# A nanobody against the C-terminal domain of an AMP-binding enzyme

## The starting design

The starting design was a 121-residue nanobody (VHH) set against a helical face of its target, an AMP-binding enzyme C-terminal domain-containing protein from Moraxellaceae. All structures and binding effects described here were computed, and none was measured. Residues are numbered sequentially along each chain, without an antibody numbering scheme.

Target sequence: MASSILPSDYAVTDEDGYFYILGRTDDVINVAGHRIGTQEIEEAISTHPKMAECAVVGIQDELKGELPIAFCVLKDQSQVETTENRFRIEQQVIGAVVKSLGGIARPAAIYFPQALPKTRSGKILRRSIRALAEDRPTGDMSTLDNPAAIDAIKQSMKDY

Starting nanobody: QVQLVESGGGLVQAGGSLRLSCAASGFTSSDYDNHWYRQAPGKEREWVAAISSDGESKHYADSVKGRFTISRDNAKNTVYLQMNSLKPEDTAVYYCNVEMISFDGPPETYWGQGTQVTVSA

The predicted pose of the binder on its target:
Amino acid sequence: MASSILPSDYAVTDEDGYFYILGRTDDVINVAGHRIGTQEIEEAISTHPKMAECAVVGIQDELKGELPIAFCVLKDQSQVETTENRFRIEQQVIGAVVKSLGGIARPAAIYFPQALPKTRSGKILRRSIRALAEDRPTGDMSTLDNPAAIDAIKQSMKDY
Amino acid sequence: QVQLVESGGGLVQAGGSLRLSCAASGFTSSDYDNHWYRQAPGKEREWVAAISSDGESKHYADSVKGRFTISRDNAKNTVYLQMNSLKPEDTAVYYCNVEMISFDGPPETYWGQGTQVTVSA
Repeated sequence: MASSILPSDYAVTDEDGYFYILGRTDDVINVAGHRIGTQEIEEAISTHPKMAECAVVGIQDELKGELPIAFCVLKDQSQVETTENRFRIEQQVIGAVVKSLGGIARPAAIYFPQALPKTRSGKILRRSIRALAEDRPTGDMSTLDNPAAIDAIKQSMKDY
Repeated sequence: QVQLVESGGGLVQAGGSLRLSCAASGFTSSDYDNHWYRQAPGKEREWVAAISSDGESKHYADSVKGRFTISRDNAKNTVYLQMNSLKPEDTAVYYCNVEMISFDGPPETYWGQGTQVTVSA
């Protein structure tokens, strides 16, 4: 694997030479040899009219390297009270992702937590979500503003 | 034009197994989700299981989890429901349903006529 010295952000230049931060290098996953931005998957999911917010993380996979996993917070959580309706929303989300980014970007799983873990400034703690999805220790949680979201993530994965 | 034909129902003793089939025709592709529903006499129709068009997403009602398995063979345009460890409570008419995926308009849905499953004590 290449050196991990690269910064966690990447940038582009405009025609005047100014640098802009567009995303982070740790927001790019490798699925079966294809590099896919998790931010792009999140943007596709966010087009769904019932979606309030979402976070996409990559988890390790022995065969494909990484798999995208989506955590989706709905505007109305009652929409996933039945497994039937959850399946429908799940397929709508997959359809939006595949239409925008192709089949390689298909999330391997889609979960519907009631909340996402965040800092006080509202930043989603995606590394903590990834650790929970991989059943690993989350590390430093000192910036977490909403501790109940940890249980929400865990519960969303058990409800399947 | 579009037709769904269920088969494989019948009478079976409790603890037995049945395999239902749903053969689809008249579709221009196999890009559709398939559901199974059932309706017992005097009860509302209930959802049983679903499988995505590519077969990678499968979900089951709690009442059948661990006993029923949904699968599909897209080369044959056929979806299957393998029902194991059957109980008298599983007695119902089982319906195949196809749903075309859409979030920006009403989905196209189609129903079969159903196949009877009867599980004797």

The target's Phe87 lay among the binder's Asp33 and His35 in CDR1 and Ala50, Ser52 and His59 in CDR2. In the framework, Trp47 rested on the target's Thr83 and Glu84, and Tyr37 hydrogen-bonded to Glu84 and Arg88. The binder's Asp54 and Glu99 formed salt bridges with the target's Arg106 and Arg88, respectively, while Ser102 and Phe103 in CDR3 reached the target around Gln92.

Each variant carried one or more swaps and was compared with the reference, the best design up to that point.

## CDR3 and the surface facing Phe87

M100L replaced a CDR3 methionine that had no lasting contact with the target. The predicted result was no change from the reference, and the swap was not kept. Leucine stayed clear of the target too, so exchanging one hydrophobic side chain for another probably left the interface undisturbed.

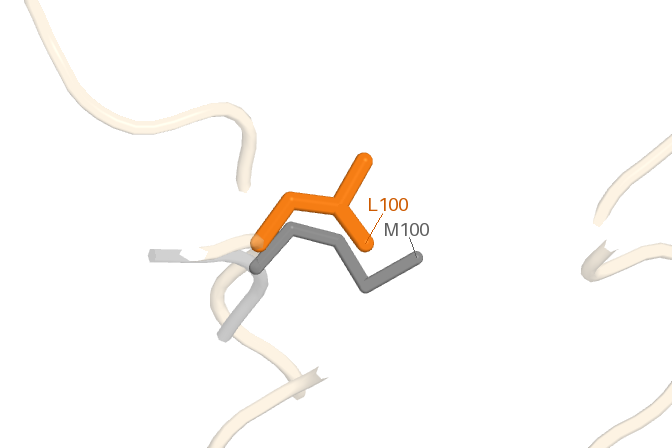
M100L, with no target residue near enough to draw; in the close-ups, the old side chain is gray, the new one orange and target residues blue. These views use one predicted model apiece and draw its polar contacts as dashes; the discussion ignores those that don't recur across predictions.

H35D changed the CDR1 histidine that lay against the target's Phe87. In the model, it appeared to impair binding severely, and the variant could not be placed reliably on the target. Aspartate probably removed a useful ring contact while putting a negative charge beside an aromatic face and near the target's Glu84.

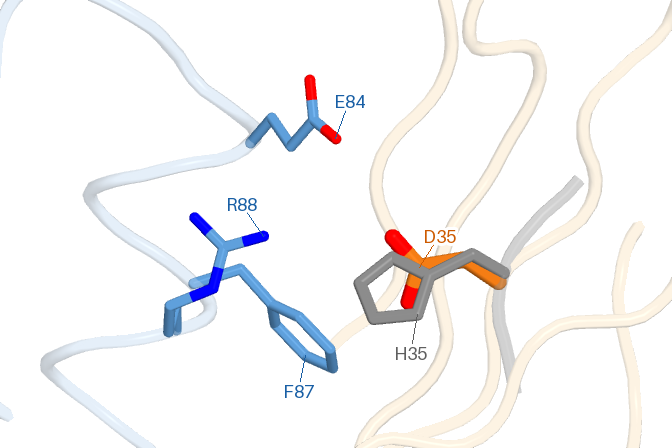
H35D with the target's Glu84, Phe87 and Arg88.

S52L altered a CDR2 serine that also touched Phe87. It was predicted to weaken binding greatly, and no dependable complex emerged. Leucine is ordinarily a good partner for phenylalanine, but where a serine already reached the ring, there may have been no room for it.

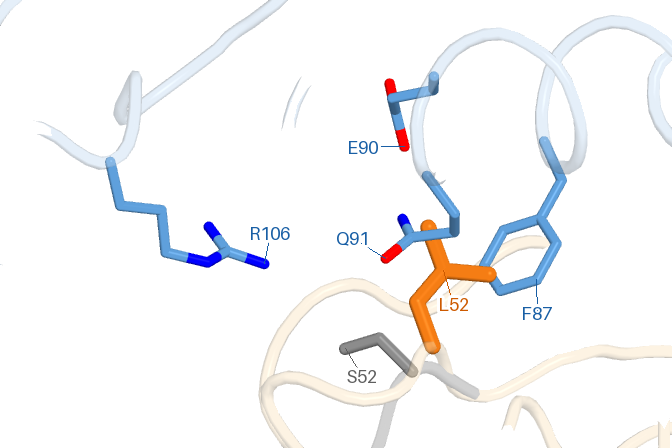
S52L laid onto the earlier design's pose, with the target's Phe87, Glu90, Gln91 and Arg106.

## The CDR2 face

E56W replaced a CDR2 glutamate that only grazed the target's Arg106. The computed outcome was about level with the reference, which stayed in place. Tryptophan did settle against Arg106, as aromatic rings often do with arginine, but the added contact brought no evident benefit.

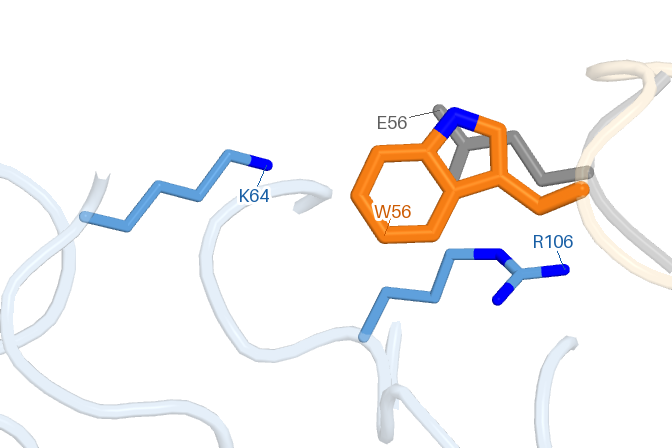
E56W with the target's Lys64 and Arg106.

A50R exchanged the CDR2 alanine whose methyl group met the target's Phe87. The prediction suggested a far less potent binder, with no trustworthy bound arrangement. A long, charged side chain probably could not be housed in the space between the binder and the ring.

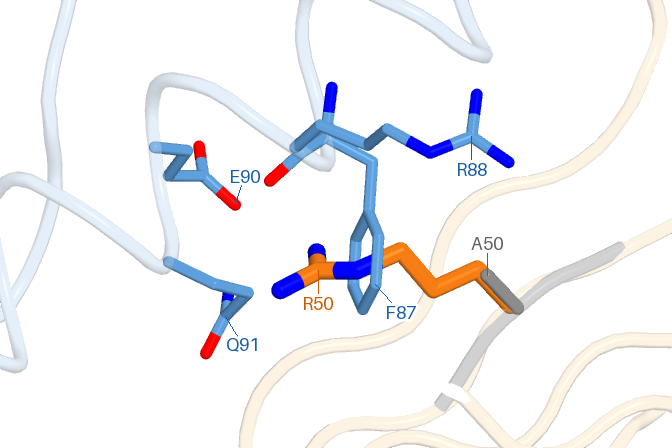
A50R laid onto the earlier design's pose, with the target's Phe87, Arg88, Glu90 and Gln91.

A50Y offered Phe87 an aromatic neighbor in place of the same methyl group. According to the model, it probably impaired recognition of the target badly, and the binder's position became uncertain. Since an uncharged ring fared like arginine, size seemed a likelier cause than charge.

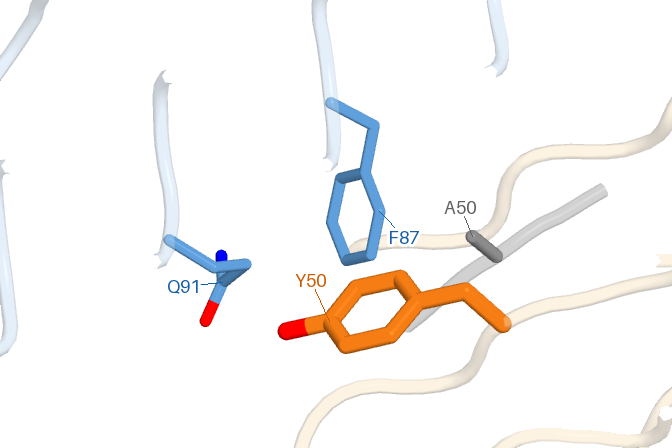
A50Y with the target's Phe87 and Gln91.

A50W+I101Q+F103T combined a swap beside Phe87 with two in CDR3, where Ile101 had no stable target contact and Phe103 lay against the target's Pro49, Gln92 and Ala96. This was a large predicted regression from the reference, without a credible docked structure. Tryptophan fitted the pattern of crowding at position 50, but losing the Phe103 ring could also have mattered, and the three effects could not be separated.

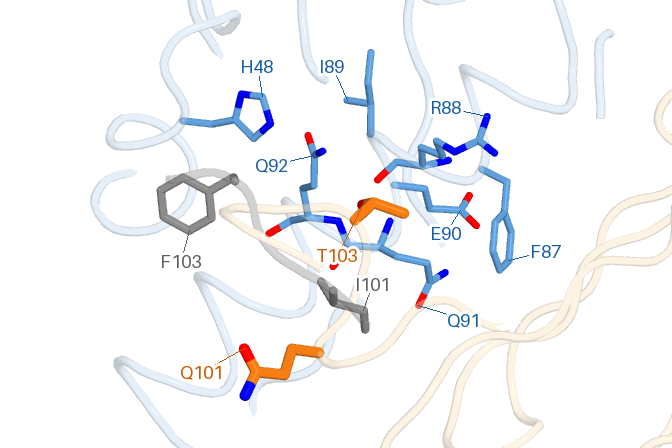
F103T and I101Q laid onto the earlier design's pose, with target residues including His48, Phe87, Arg88 and Gln92.

A50Q put a neutral, flexible amide where alanine touched Phe87. It appeared in the calculation to impair binding drastically, leaving the complex poorly defined. Glutamine is slimmer than tyrosine, so even moderate growth at this position seemed to be too much.

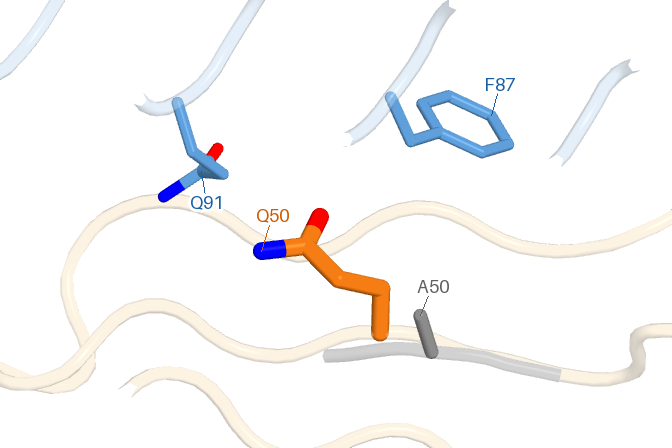
A50Q with the target's Phe87 and Gln91.

S52F substituted a phenyl ring for the small serine next to Phe87. Binding was predicted to weaken sharply, and the model found no convincing placement. With aliphatic and aromatic replacements behaving alike, the simplest inference was that position 52 needed to stay small, although loss of the hydroxyl may have contributed in both cases.

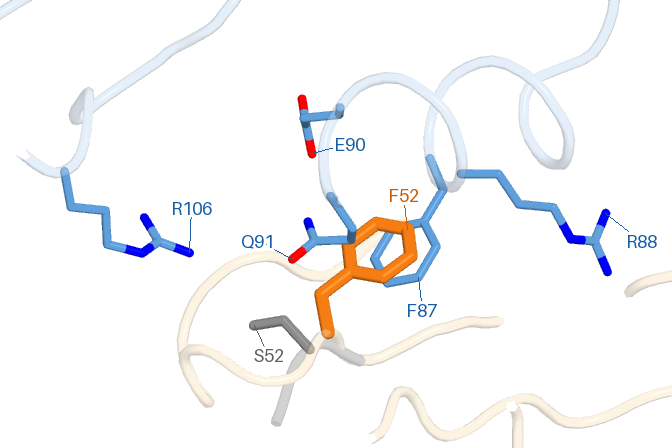
S52F laid onto the earlier design's pose, with the target's Phe87, Arg88, Glu90, Gln91 and Arg106.

## The rim near Gln91 and Arg106

D33N changed the CDR1 aspartate that lay against the target's Phe87 and Gln91. The computed outcome was positive for binding, and this variant became the reference. Asparagine touched the same residues, so the contacts alone did not explain the gain. A neutral amide of nearly the same shape may have been easier to bury beside an aromatic ring than a carboxylate, which is costly to strip of water.

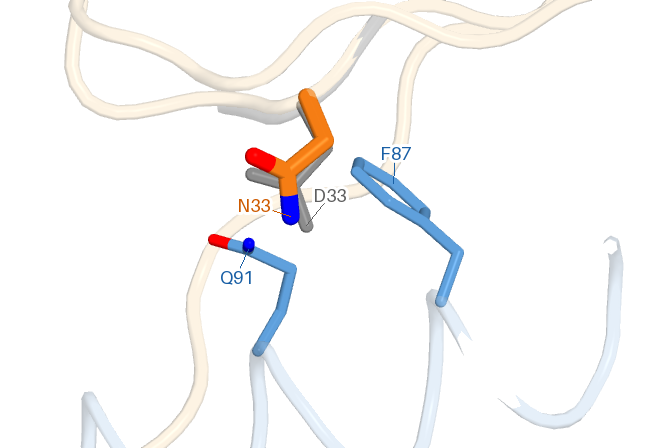
D33N with the target's Phe87 and Gln91.

E56L replaced the CDR2 glutamate, which in the new reference made no persistent contact with the target. The prediction pointed to a more potent binder, and the swap was carried forward with D33N. Leucine leaned on the target's Arg106, and the surrounding contacts shifted. The binder's Ser57 gained hydrogen bonds to Gln91 and Arg106, His59 traded its hydrogen bond to Tyr160 for one to Glu90, and Asn33 drew away from Gln91.

Covering Arg106 was probably not the whole reason, because tryptophan had done so without benefit. Leucine's smaller size may have let the neighboring polar groups settle, though the two swaps were tested in different backgrounds.

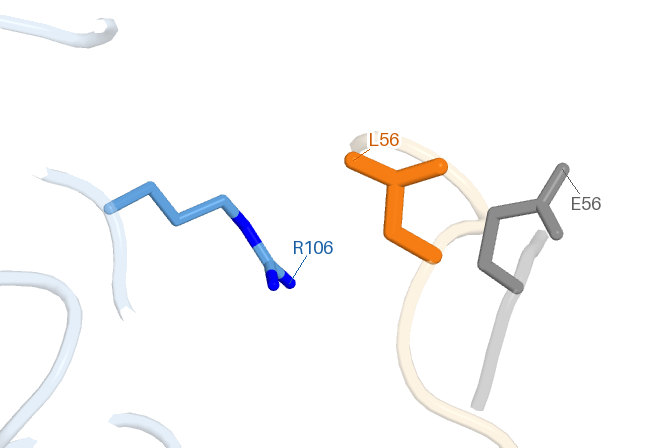
E56L with the target's Arg106.

## Across the CDR loops

T109S removed a methyl group from a CDR3 threonine that stood apart from the target. In the model, it probably left recognition intact, and the reference was unchanged. Serine was equally uninvolved, as might be expected of a conservative swap outside the interface.

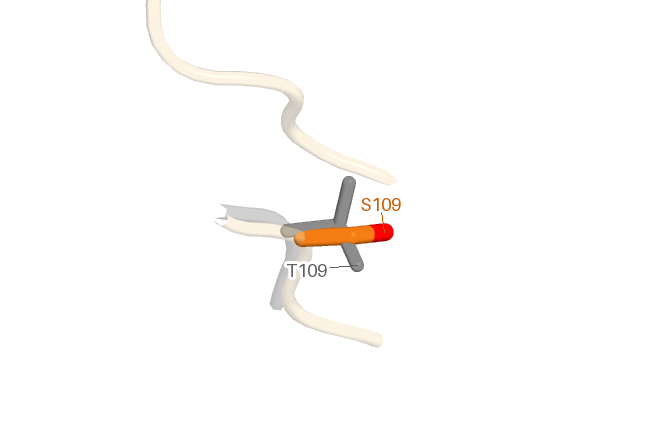
T109S, with no target residue close enough to be drawn.

K58T replaced a CDR2 lysine that had no regular contact with the target. It was a predicted regression from the reference and was dropped. Threonine did not engage the target either, although the binder's His59 regained its hydrogen bond to Tyr160. The contacts did not account for the loss; an indirect effect on the shape or charge of CDR2 was possible.

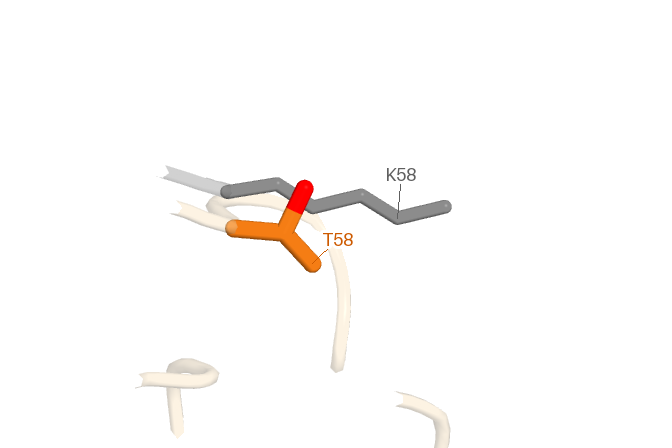
K58T, with no target residue within drawing range.

A50I+L56A+P107E changed the alanine against the target's Phe87, the leucine against Arg106, and a CDR3 proline that lay away from the target. The combination appeared to impair predicted binding heavily, and no reliable pose remained. Branched isoleucine may have crowded Phe87, as other large residues seemed to, but shortening Leu56 or replacing the proline could have shared the blame.

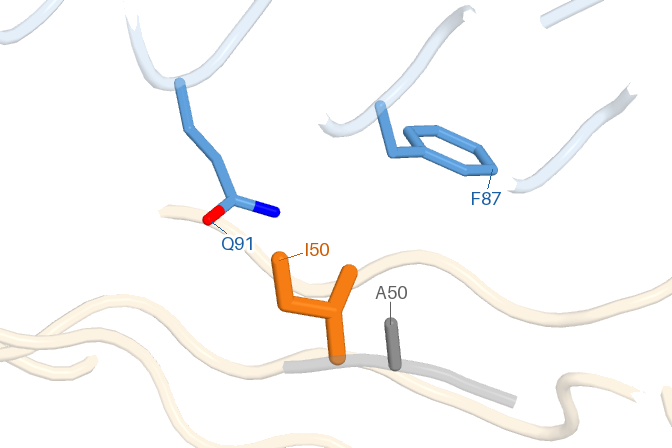
A50I with the target's Phe87 and Gln91.

S29I+S57T+M100L altered all three CDRs. Of the old residues, only Ser57 engaged the target, through hydrogen bonds to Gln91 and Arg106. The combination was predicted to improve binding and became the reference. Thr57 kept the bond to Arg106, gave up the one to Gln91 and came to rest against Phe87, while Ile29 and Leu100 remained out of contact. Elsewhere, the binder's Ile101 moved onto Arg88, and His59 lost its packing against Glu90.

Threonine offered a plausible explanation, since it adds a methyl group while retaining a hydroxyl, and M100L alone had made no difference earlier. No variant isolated S57T, however, so the gain could be assigned only to the set.

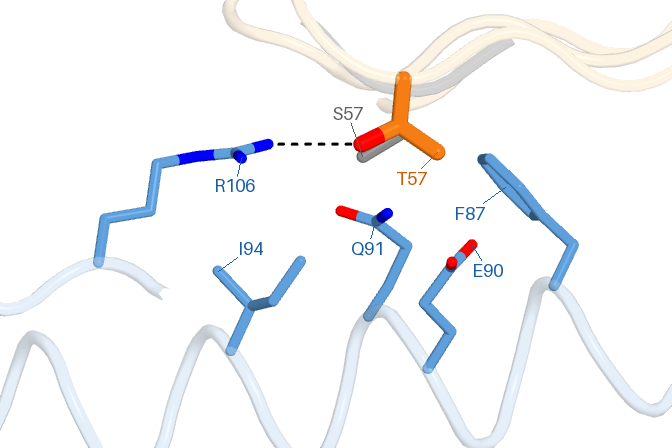
S57T with the target's Phe87, Glu90, Gln91, Ile94 and Arg106.

E99V replaced the CDR3 glutamate that lay along the target's Arg88 and formed a salt bridge with it. The computed outcome was strongly negative for binding, with no well-determined complex, and the swap was discarded. Valine is short and uncharged, and probably left the arginine without its countercharge.

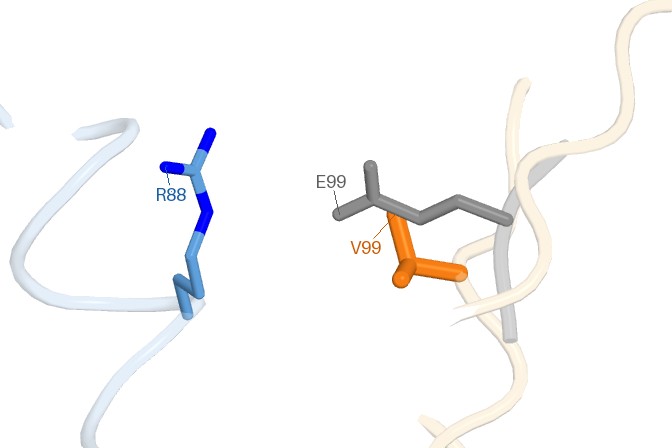
E99V with the target's Arg88.

## The assembled interface

The best design overall carried S29I+D33N+E56L+S57T+M100L. Its predicted binding was far better than that of the starting design, and its interface was modelled with confidence.

Final nanobody: QVQLVESGGGLVQAGGSLRLSCAASGFTISDYNNHWYRQAPGKEREWVAAISSDGLTKHYADSVKGRFTISRDNAKNTVYLQMNSLKPEDTAVYYCNVELISFDGPPETYWGQGTQVTVSA

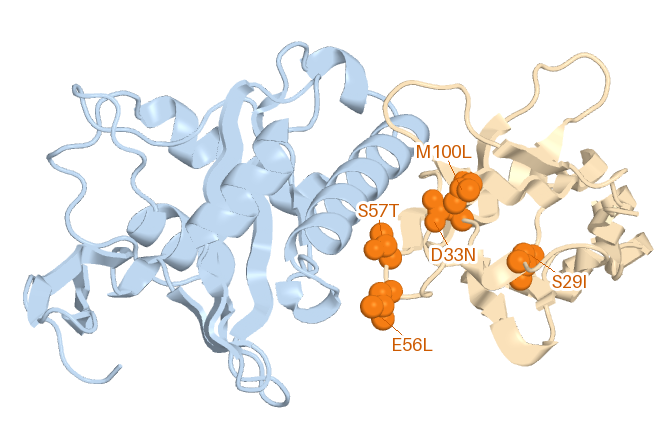
The whole final complex, with the target in pale blue, the binder in pale orange and the side chains that differ from the start as orange spheres.

## What the target asks of a binder

The predictions favored a close-fitting cradle for the target's Phe87, formed by the binder's Asn33, His35, Ala50, Ser52, Thr57 and His59. Within it, they favored small side chains at positions 50 and 52, histidine over aspartate at 35, and a neutral amide over a carboxylate at 33. Threonine suited position 57, although it was tested only alongside other swaps.

At the target's arginines, the predictions favored a glutamate at binder position 99 to pair with Arg88, and a medium-sized hydrophobic residue at 56 to lie against Arg106, next to the Asp54 salt bridge and the Thr57 hydrogen bond. The binder's Tyr37 and Trp47 held the region around Glu84, while Ile101, Ser102 and Phe103 covered the region around Gln92. None of these five was varied alone, nor was Asp54, so their importance was inferred from contacts.

The changes to avoid, on these predictions, were added bulk at 50 or 52, negative charge at 33 or 35, and loss of the acid at 99. Lys58 was also better retained than changed to threonine, despite lying out of contact. The computed gains came from modest changes around the edge of the Phe87 site that left its tightly fitted center intact.